# Designing a minibinder against PaaD

A tryptophan ends the target chain, placing a broad aromatic ring in the binding site. The target is ring-1,2-phenylacetyl-CoA epoxidase subunit PaaD from Pseudomonadota, and the binder is a helical protein of 89 residues.

Target sequence: MLSSDPFQLTPCHGARMSDQPAGSSTAESLRQSLRQVIDPEVGLDIVELGLVYDIRFAGNRVEVDFTMTTPSCPMSAMIEDDIRGVLAAALPPGTDIATRLVWEPPWEPSMMSGQARQHFGW

Starting binder: SSRYAEYLRRFIRRTRERFFPALLREARRRGIDVRRLRRLIREFNRRADEALRRGRFRREEIAFLRRQFFRLSLKFPDVYRNFWRNFDQ

Modelled complex:
């Protein structure tokens, strides 16, 4: 299934250099769900762009650190709302969902997936 | 309006004044094909000039300029990082 979409890769993503262990399949499944969130100005999902920096669990709370490709982009609130909606649909009712827009490390194009980088290659 | 459009104008100016010259210097140092790099730079400049003359940015133009900037950046990560580090200087 993942191999039939040129922009779908294994769960290893840009800002995070390692896959989570198999015992953390929930974080991996949430990351895959976040492929539904599209940056409309670039036309790629935020996982392919490497914009999802971290997904953490703390009790009944799920925290997502994400970033944007530019610091002045007005789309951050829309992307944040889309992330929240995708997570709410994927998690049990009553889960506390927190999203954090972070700027460290600053995003760069090398954080994109290998397939995304091939798309922009020259 | 206003703040985003001003950011985009500044981004274009800094890109032309700082990013492109640094790319060309680094490409020559590394032996990367300067002809193709110059073509990509000319495409950026043409679309940027059209938007600047009109005085407003269409969504498609913003997307093109952002994608072209990412494309140009992929072979030059240090130039990219330095550009943003010094962007407000």
């Amino acid at each position: 299934m993942l191999s039939s979409d040129p922009f779908q890769l294994t769960p290893c993503h840009g800002a995070r250099m390692s896959d989570q262990p198999a015992g953390s399949s929930t974080a991996e499944s949430l990351r895959q769900s976040l492929r539904q969130v599209i940056d409309p100005e670039v036309g790629l999902d935020i996982v392919e762009l490497g914009l999802v920096y971290d997904i953490r669990f703390a009790g009944n709370r799920v925290e997502v650190d994400f970033t944007m490709t530019t610091p002045s982009c007005p789309m951050s609130a829309m992307i944040e709302d889309d992330i929240r909606g995708v997570l709410a649909a994927a998690l049990p009712p009553g889960t506390d969902i927190a999203t954090r827009l972070v700027w460290e490390p600053p995003w760069e194009p090398s954080m994109m997936s290998g397939q995304a980088r091939q798309h922009f290659g020259w | 309006s206003s703040r985003y459009a001003e950011y985009l104008r500044r981004f274009i100016r800094r890109t032309r004044e700082r990013f492109f010259p640094a790319l060309l210097r680094e490409a020559r140092r590394r032996g990367i094909d300067v002809r193709r790099l110059r073509r990509l730079i000319r495409e950026f400049n043409r679309r940027a000039d059209e938007a600047l003359r009109r005085g407003r940015f269409r969504r498609e133009e913003i997307a093109f300029l952002r994608r072209q900037f990412f494309r140009l950046s992929l072979k030059f990560p240090d130039v990219y990082r330095n550009f943003w580090r010094n962007f407000d200087q």

Every structure and binding outcome here is a computed prediction, not a measurement. Each step mutates the reference, meaning the best binder so far, which is initially the starting design.

## Step 1

Does R to M at position 36 help or hurt binding? It hurts, in the prediction. The arginine in helix 2 rests against target W122 and hydrogen-bonds to its backbone. Methionine cannot donate that bond and finds no lasting contact, which probably explains the loss. The reference stays.

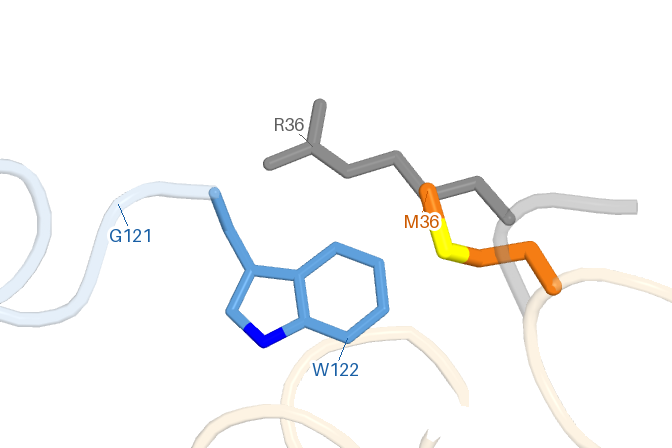
R to M at position 36 near target G121 and W122, with the old side chain gray, the new one orange and target residues blue. Throughout, dashed lines are the polar contacts of just the one model drawn; the text goes by what most predictions agree on, which may be fewer bonds.

## Step 2

Is it true that Y to H at position 80, with W to F at position 84, would impair recognition? No, predicted recognition improves, and this becomes the reference.

In helix 4, histidine preserves tyrosine's hydrogen bond to the target's W107 backbone. Phenylalanine settles against target T70, P71, W103, P106 and W107, whereas tryptophan had no stable partner. The smaller ring may fit this largely nonpolar patch better, though neither mutation is tested alone.

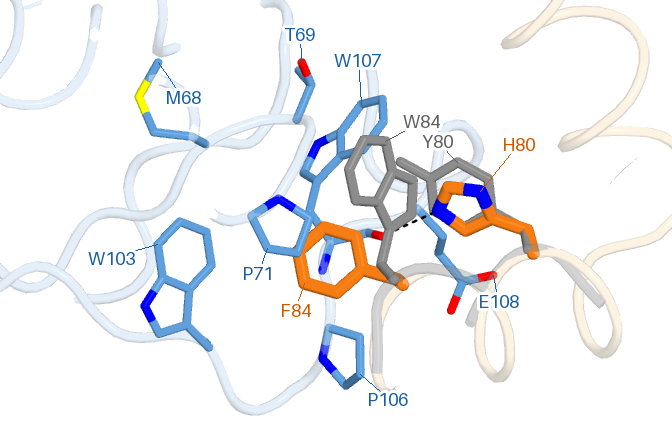
Y to H at position 80 and W to F at position 84 near target P71, W103 and W107, with the old binder laid onto the new pose.

## Step 3

Should the combination of R to E at position 71, L to M at position 74 and K to A at position 75 be avoided? No, it boosts predicted binding, and all three carry forward.

The contacts do not explain why. Position 71 still touches target W122, position 74 still meets P109, S110, R117 and W122, and position 75 remains unengaged. Less positive charge on helix 3 might suit the target's R117.

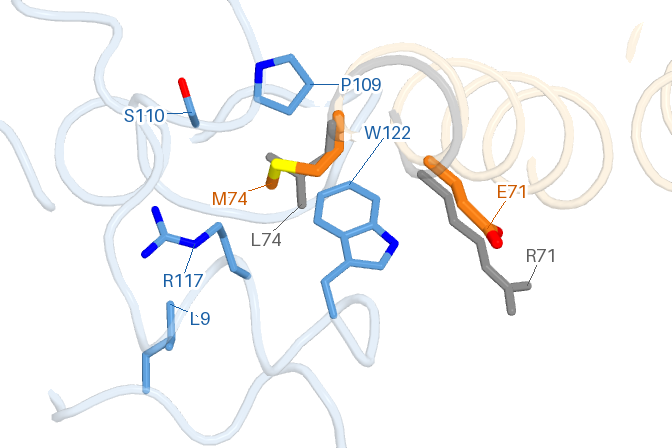
R to E at position 71 and L to M at position 74, with target P109, R117 and W122.

## Step 4

Is Y to D at position 7, with I to G at position 32, a gain or a loss? Seemingly a large loss in modelled binding, so the reference stands.

Tyrosine lies along target P71 through P74 and hydrogen-bonds to T70 and the P71 backbone. The short aspartate only grazes S72, and the binder shifts. Position 32 has no persistent target contact either way, although glycine could loosen its loop.

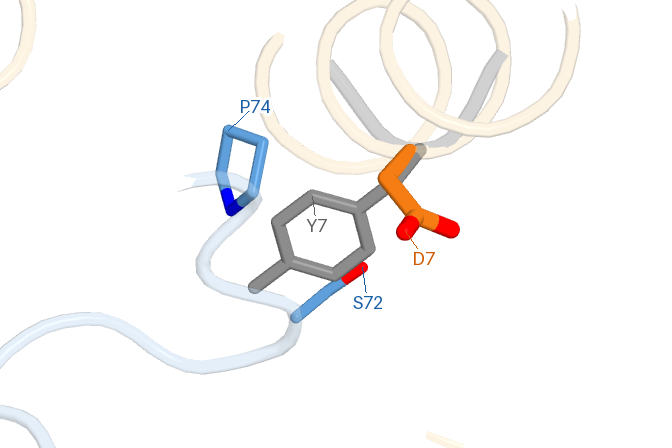
Y to D at position 7 near target S72 and P74, with the old binder laid onto the new pose.

## Step 5

Does L to Q at position 8 weaken or strengthen the binder's grip? It strengthens the predicted grip, giving a new reference. Leucine in helix 1 merely brushes target E41, while glutamine hydrogen-bonds to it. An amide likely suits this carboxylate better than a hydrocarbon does, even though binder R3 and Y4 lose touch with target P74.

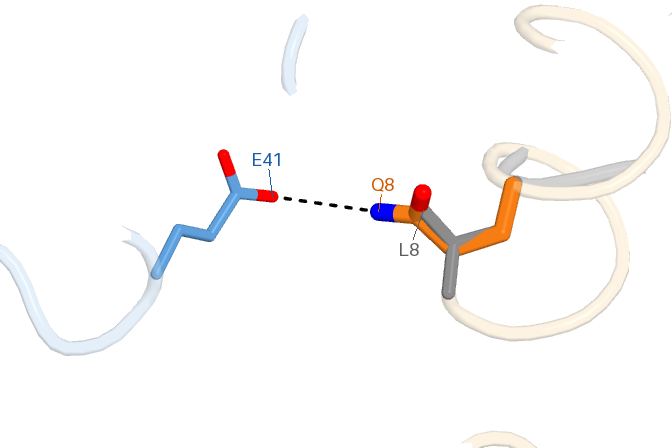
L to Q at position 8 beside target E41.

## Step 6

Does R to E at position 18, with F to R at position 84, help or hurt? It hurts predicted binding badly, and neither is kept.

Position 18 stays off the interface. Arginine at 84 hydrogen-bonds to the backbones of target M68 and T69 but gives up phenylalanine's packing against T70, W103 and P106. The new bonds may not repay the cost of placing a charge among these rings.

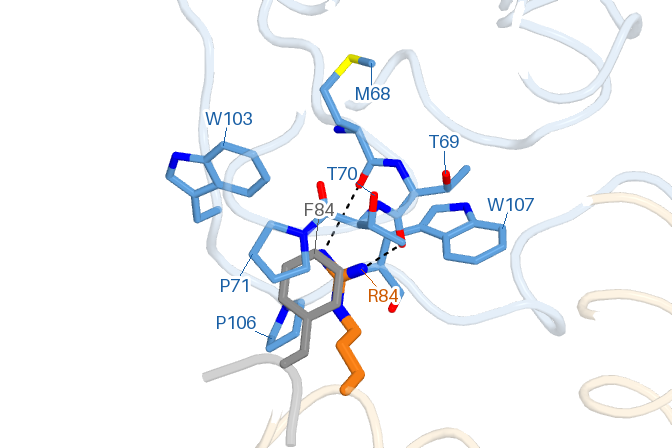
F to R at position 84 among target M68, T69, P71, W103 and W107.

## Step 7

Would E to H at position 60, with R to E at position 81, impair recognition? Yes, predicted recognition suffers, and the reference holds. Position 60 engages nothing in either form. Reversing the charge at 81 breaks a salt bridge to target E108 and leaves only a glancing contact with P106, plausibly because the two acids repel.

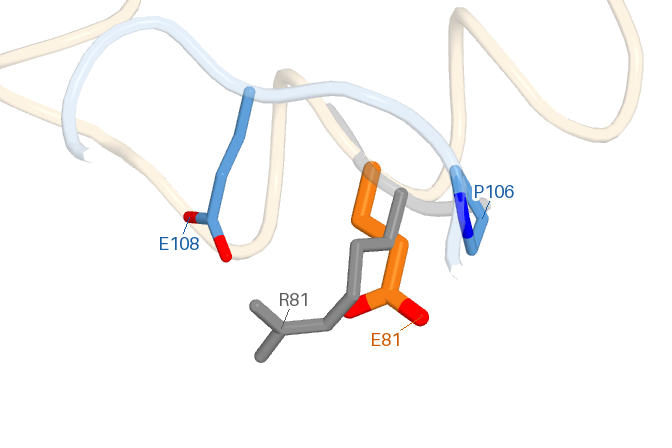
R to E at position 81 near target P106 and E108.

## Step 8

Should A to H at position 63 be avoided? Yes, computed binding drops, so alanine stays. Alanine hardly reaches target E41, whereas histidine presses against E41 and V42 and hydrogen-bonds to the P40 backbone. Added contacts do not explain a loss, but binder Y7 also parts from target P71, so the extra bulk may disturb the fit.

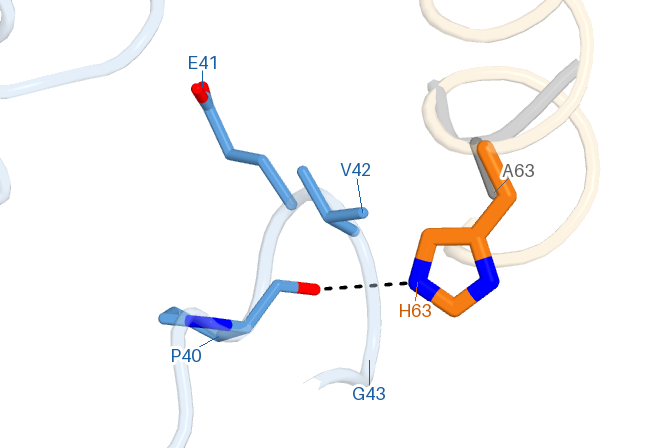
A to H at position 63 beside target P40, E41 and V42.

## Step 9

Is R to L at position 67 a gain or a loss? Seemingly neither: predicted binding is a wash, and the reference keeps arginine. Leucine forfeits a hydrogen bond to the target's F120 backbone but still touches F120 and adds W122. Nonpolar packing may roughly offset the missing bond.

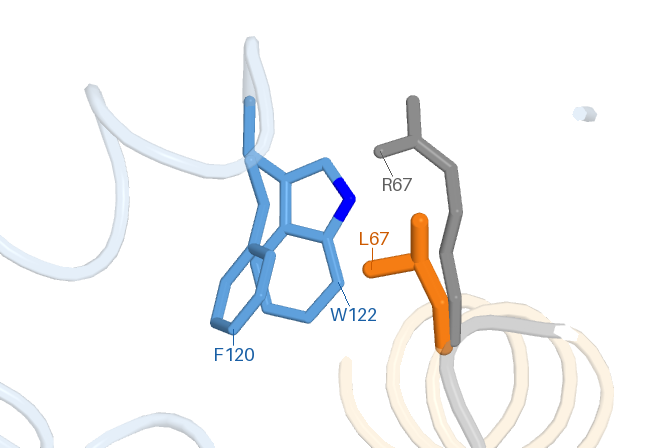
R to L at position 67 near target F120 and W122, with the old binder laid onto the new pose.

## Step 10

Do F to Q at position 70, M to Q at position 74 and F to M at position 84 weaken or strengthen the grip? They greatly weaken it in the prediction and are dropped.

No reliable bound arrangement emerges. In the reference, binder F70 spans target V42, T69, W107, P109, F120 and W122, while M74 and F84 cover neighboring surfaces. Replacing all three probably removes too much hydrophobic packing.

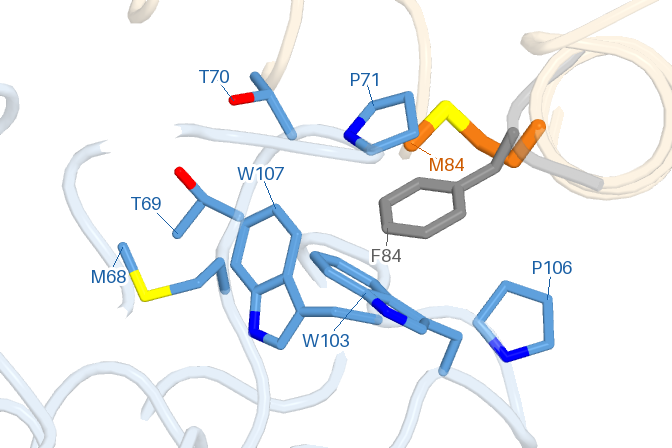
F to M at position 84 near target P71, W103 and P106, with the variant laid onto the reference pose.

## Step 11

Does R to H at position 66, with R to K at position 81, help or hurt? It hurts modelled binding severely, so both arginines remain.

Lysine retains the salt bridge to target E108. Histidine, shorter and mostly neutral, replaces the salt bridge to target E41 with a hydrogen bond and packing. That lost charge pairing is a plausible cause, but the two effects cannot be separated.

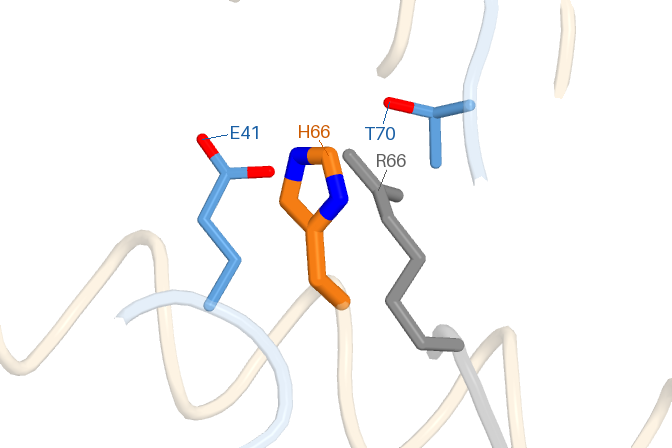
R to H at position 66 beside target E41 and T70.

## Step 12

Would Y to T at position 4, F to V at position 11 and R to E at position 85 impair recognition? Yes, predicted recognition falls sharply, and none is kept.

The variant cannot be placed with confidence. In the reference, Y4 hydrogen-bonds to target E41, F11 leans on target T70, and R85 pairs with target E104. Smaller side chains and a reversed charge could undermine all three contacts.

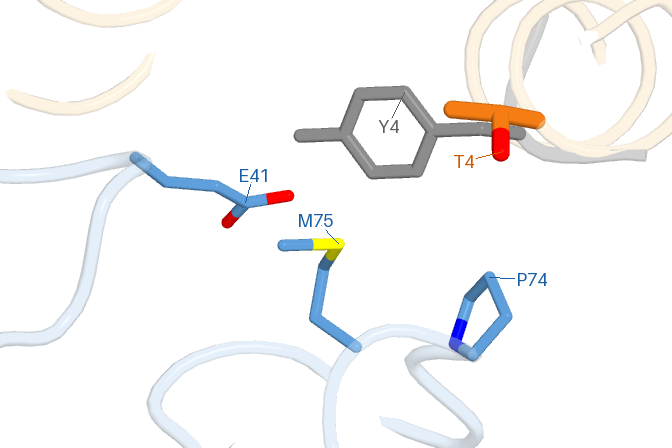
Y to T at position 4 near target E41, P74 and M75, with the variant laid onto the reference pose.

## Step 13

Should Q to V at position 8 be avoided? Yes, expected binding drops steeply, and glutamine stays. Valine loses the hydrogen bond to target E41 and makes no sustained contact. Together with the earlier leucine, it suggests that this position needs a polar group with enough reach.

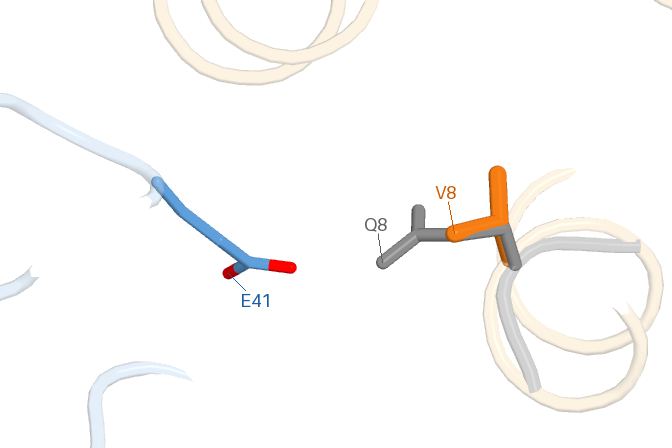
Q to V at position 8 beside target E41.

## Step 14

Is F to R at position 70, with E to S at position 71, a gain or a loss? Seemingly a heavy loss in predicted binding, leaving the reference unchanged. Serine still touches target W122, but arginine loses phenylalanine's contacts with V42, T69 and P109. A charged group probably suits this mostly hydrophobic surface poorly.

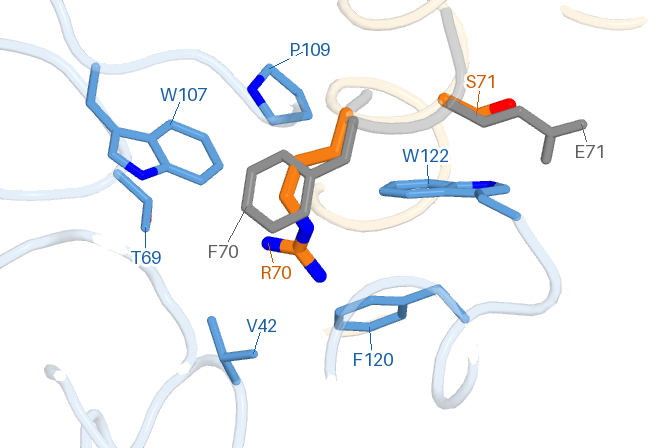
F to R at position 70 and E to S at position 71, with target V42, W107, F120 and W122.

## Step 15

Does F to N at position 70 weaken or strengthen the grip? It weakens the computed grip and is not kept. Asparagine retains target W107, P109 and W122 but no longer reaches V42, T69 or F120. This lone mutation supports the idea that a large nonpolar ring matters here.

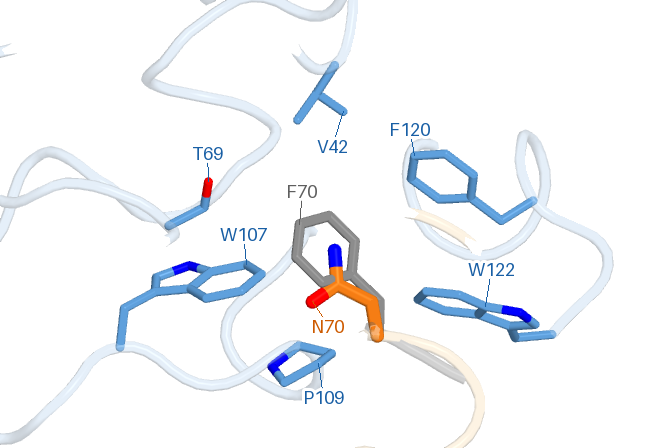
F to N at position 70 among target V42, T69, W107, P109, F120 and W122.

## Step 16

Does F to P at position 70, with R to F at position 81, help or hurt? It hurts predicted binding greatly, and both are discarded. There is no dependable complex to inspect. Proline removes the aromatic ring and may distort helix 3, while phenylalanine at 81 cannot form arginine's salt bridge to target E108.

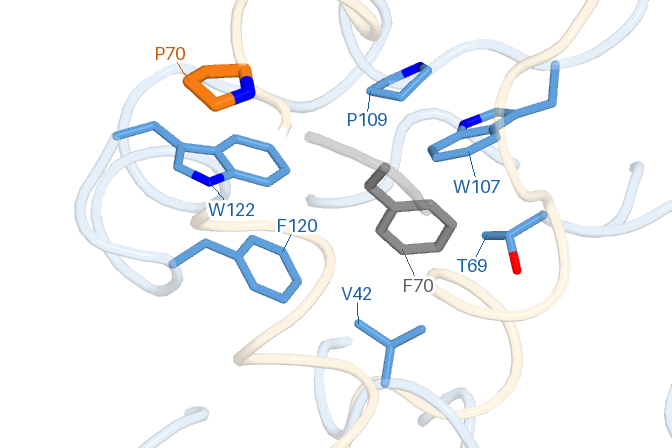
F to P at position 70 near target V42, W107 and F120, with the variant laid onto the reference pose.

## Step 17

Is it true that R to D at position 67, with M to Y at position 74, would impair recognition? True, modelled recognition is far poorer, so the reference stands.

Aspartate loses the bond to the target's F120 backbone, but leucine lost it without penalty. Tyrosine keeps methionine's partners and adds target S110, while binder S73 leaves target P109. The new charge or bulk may be responsible, though the contacts do not settle it.

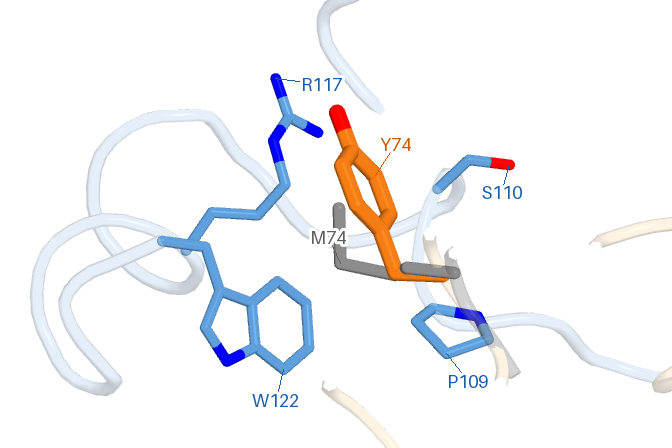
M to Y at position 74 among target P109, S110, R117 and W122.

## Step 18

Should the combination of Q to H at position 8, E to I at position 71 and R to L at position 81 be avoided? Yes, predicted binding drops, and none carries forward.

Histidine maintains the hydrogen bond to target E41, and isoleucine still meets W122. Leucine trades the salt bridge with target E108 for packing against P106, making it the likeliest, though unproven, cause.

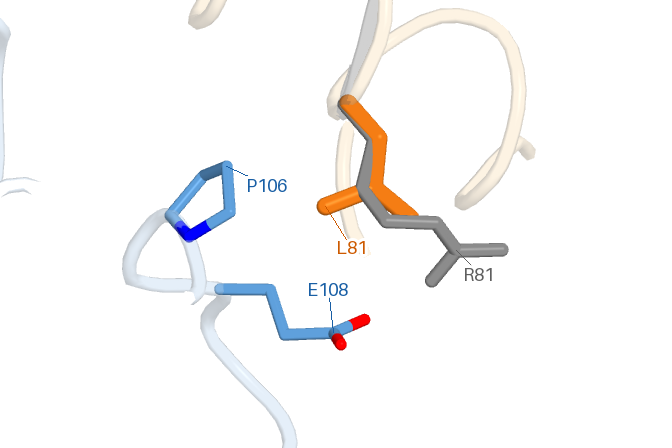
R to L at position 81 near target P106 and E108, with the old binder laid onto the new pose.

## Step 19

Are I to H at position 62, R to V at position 67 and R to K at position 85 a gain or a loss? Seemingly a major loss in predicted binding, so they are set aside.

The original residues contact target E41, F120 and E104, respectively. With no trustworthy placement for the variant, the cause remains unclear.

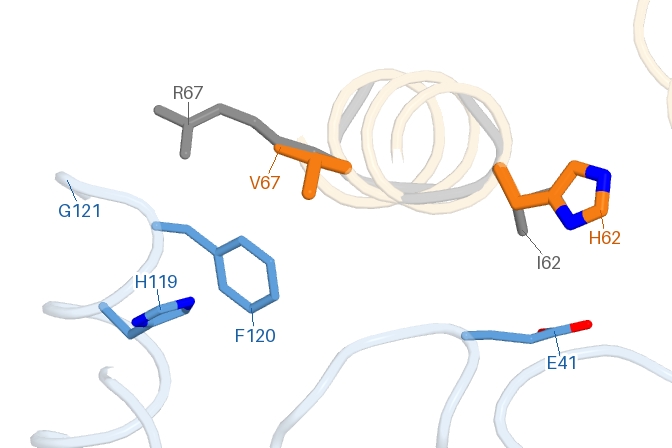
I to H at position 62 and R to V at position 67 near target E41 and F120, with the variant laid onto the reference pose.

## What does this target want from a binder?

The best design is the reference from step 5, predicted to bind far better than the start. It combines the mutations of steps 2, 3 and 5.

Final binder: SSRYAEYQRRFIRRTRERFFPALLREARRRGIDVRRLRRLIREFNRRADEALRRGRFRREEIAFLRRQFFELSMAFPDVHRNFFRNFDQ

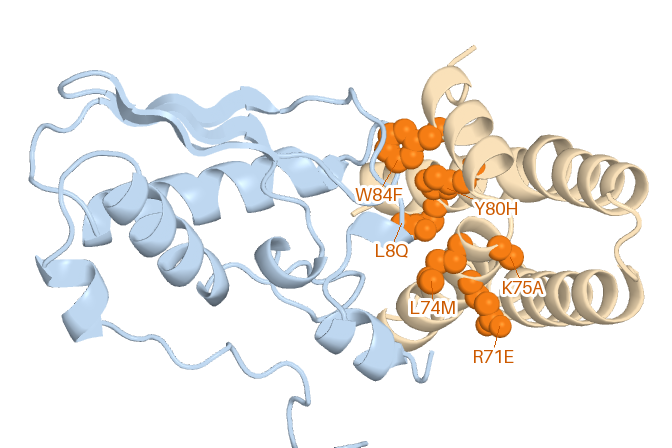
The final complex, with the target pale blue, the binder pale orange and side chains that differ from the start as orange spheres.

The predictions favor phenylalanine at binder position 70, against the target's hydrophobic surface around W107, F120 and W122, and glutamine at 8, donating a hydrogen bond to target E41. Single mutations support both, as well as a small residue at 63.

Combined mutations suggest phenylalanine at 84 beside target P71 and W103, tyrosine at 7 along target T70 through P74, and arginines at 66, 81 and 85 facing target E41, E108 and E104. Binder H80, E71, M74 and A75 belong to favorable combinations without earning individual credit, and position 67 accepts arginine or leucine.

The predictions disfavor polar or charged replacements for the phenylalanines at 70 and 84, aliphatic residues at 8, and broken salt bridges. An added hydrogen bond does not by itself promise better modelled binding, especially when existing packing is lost.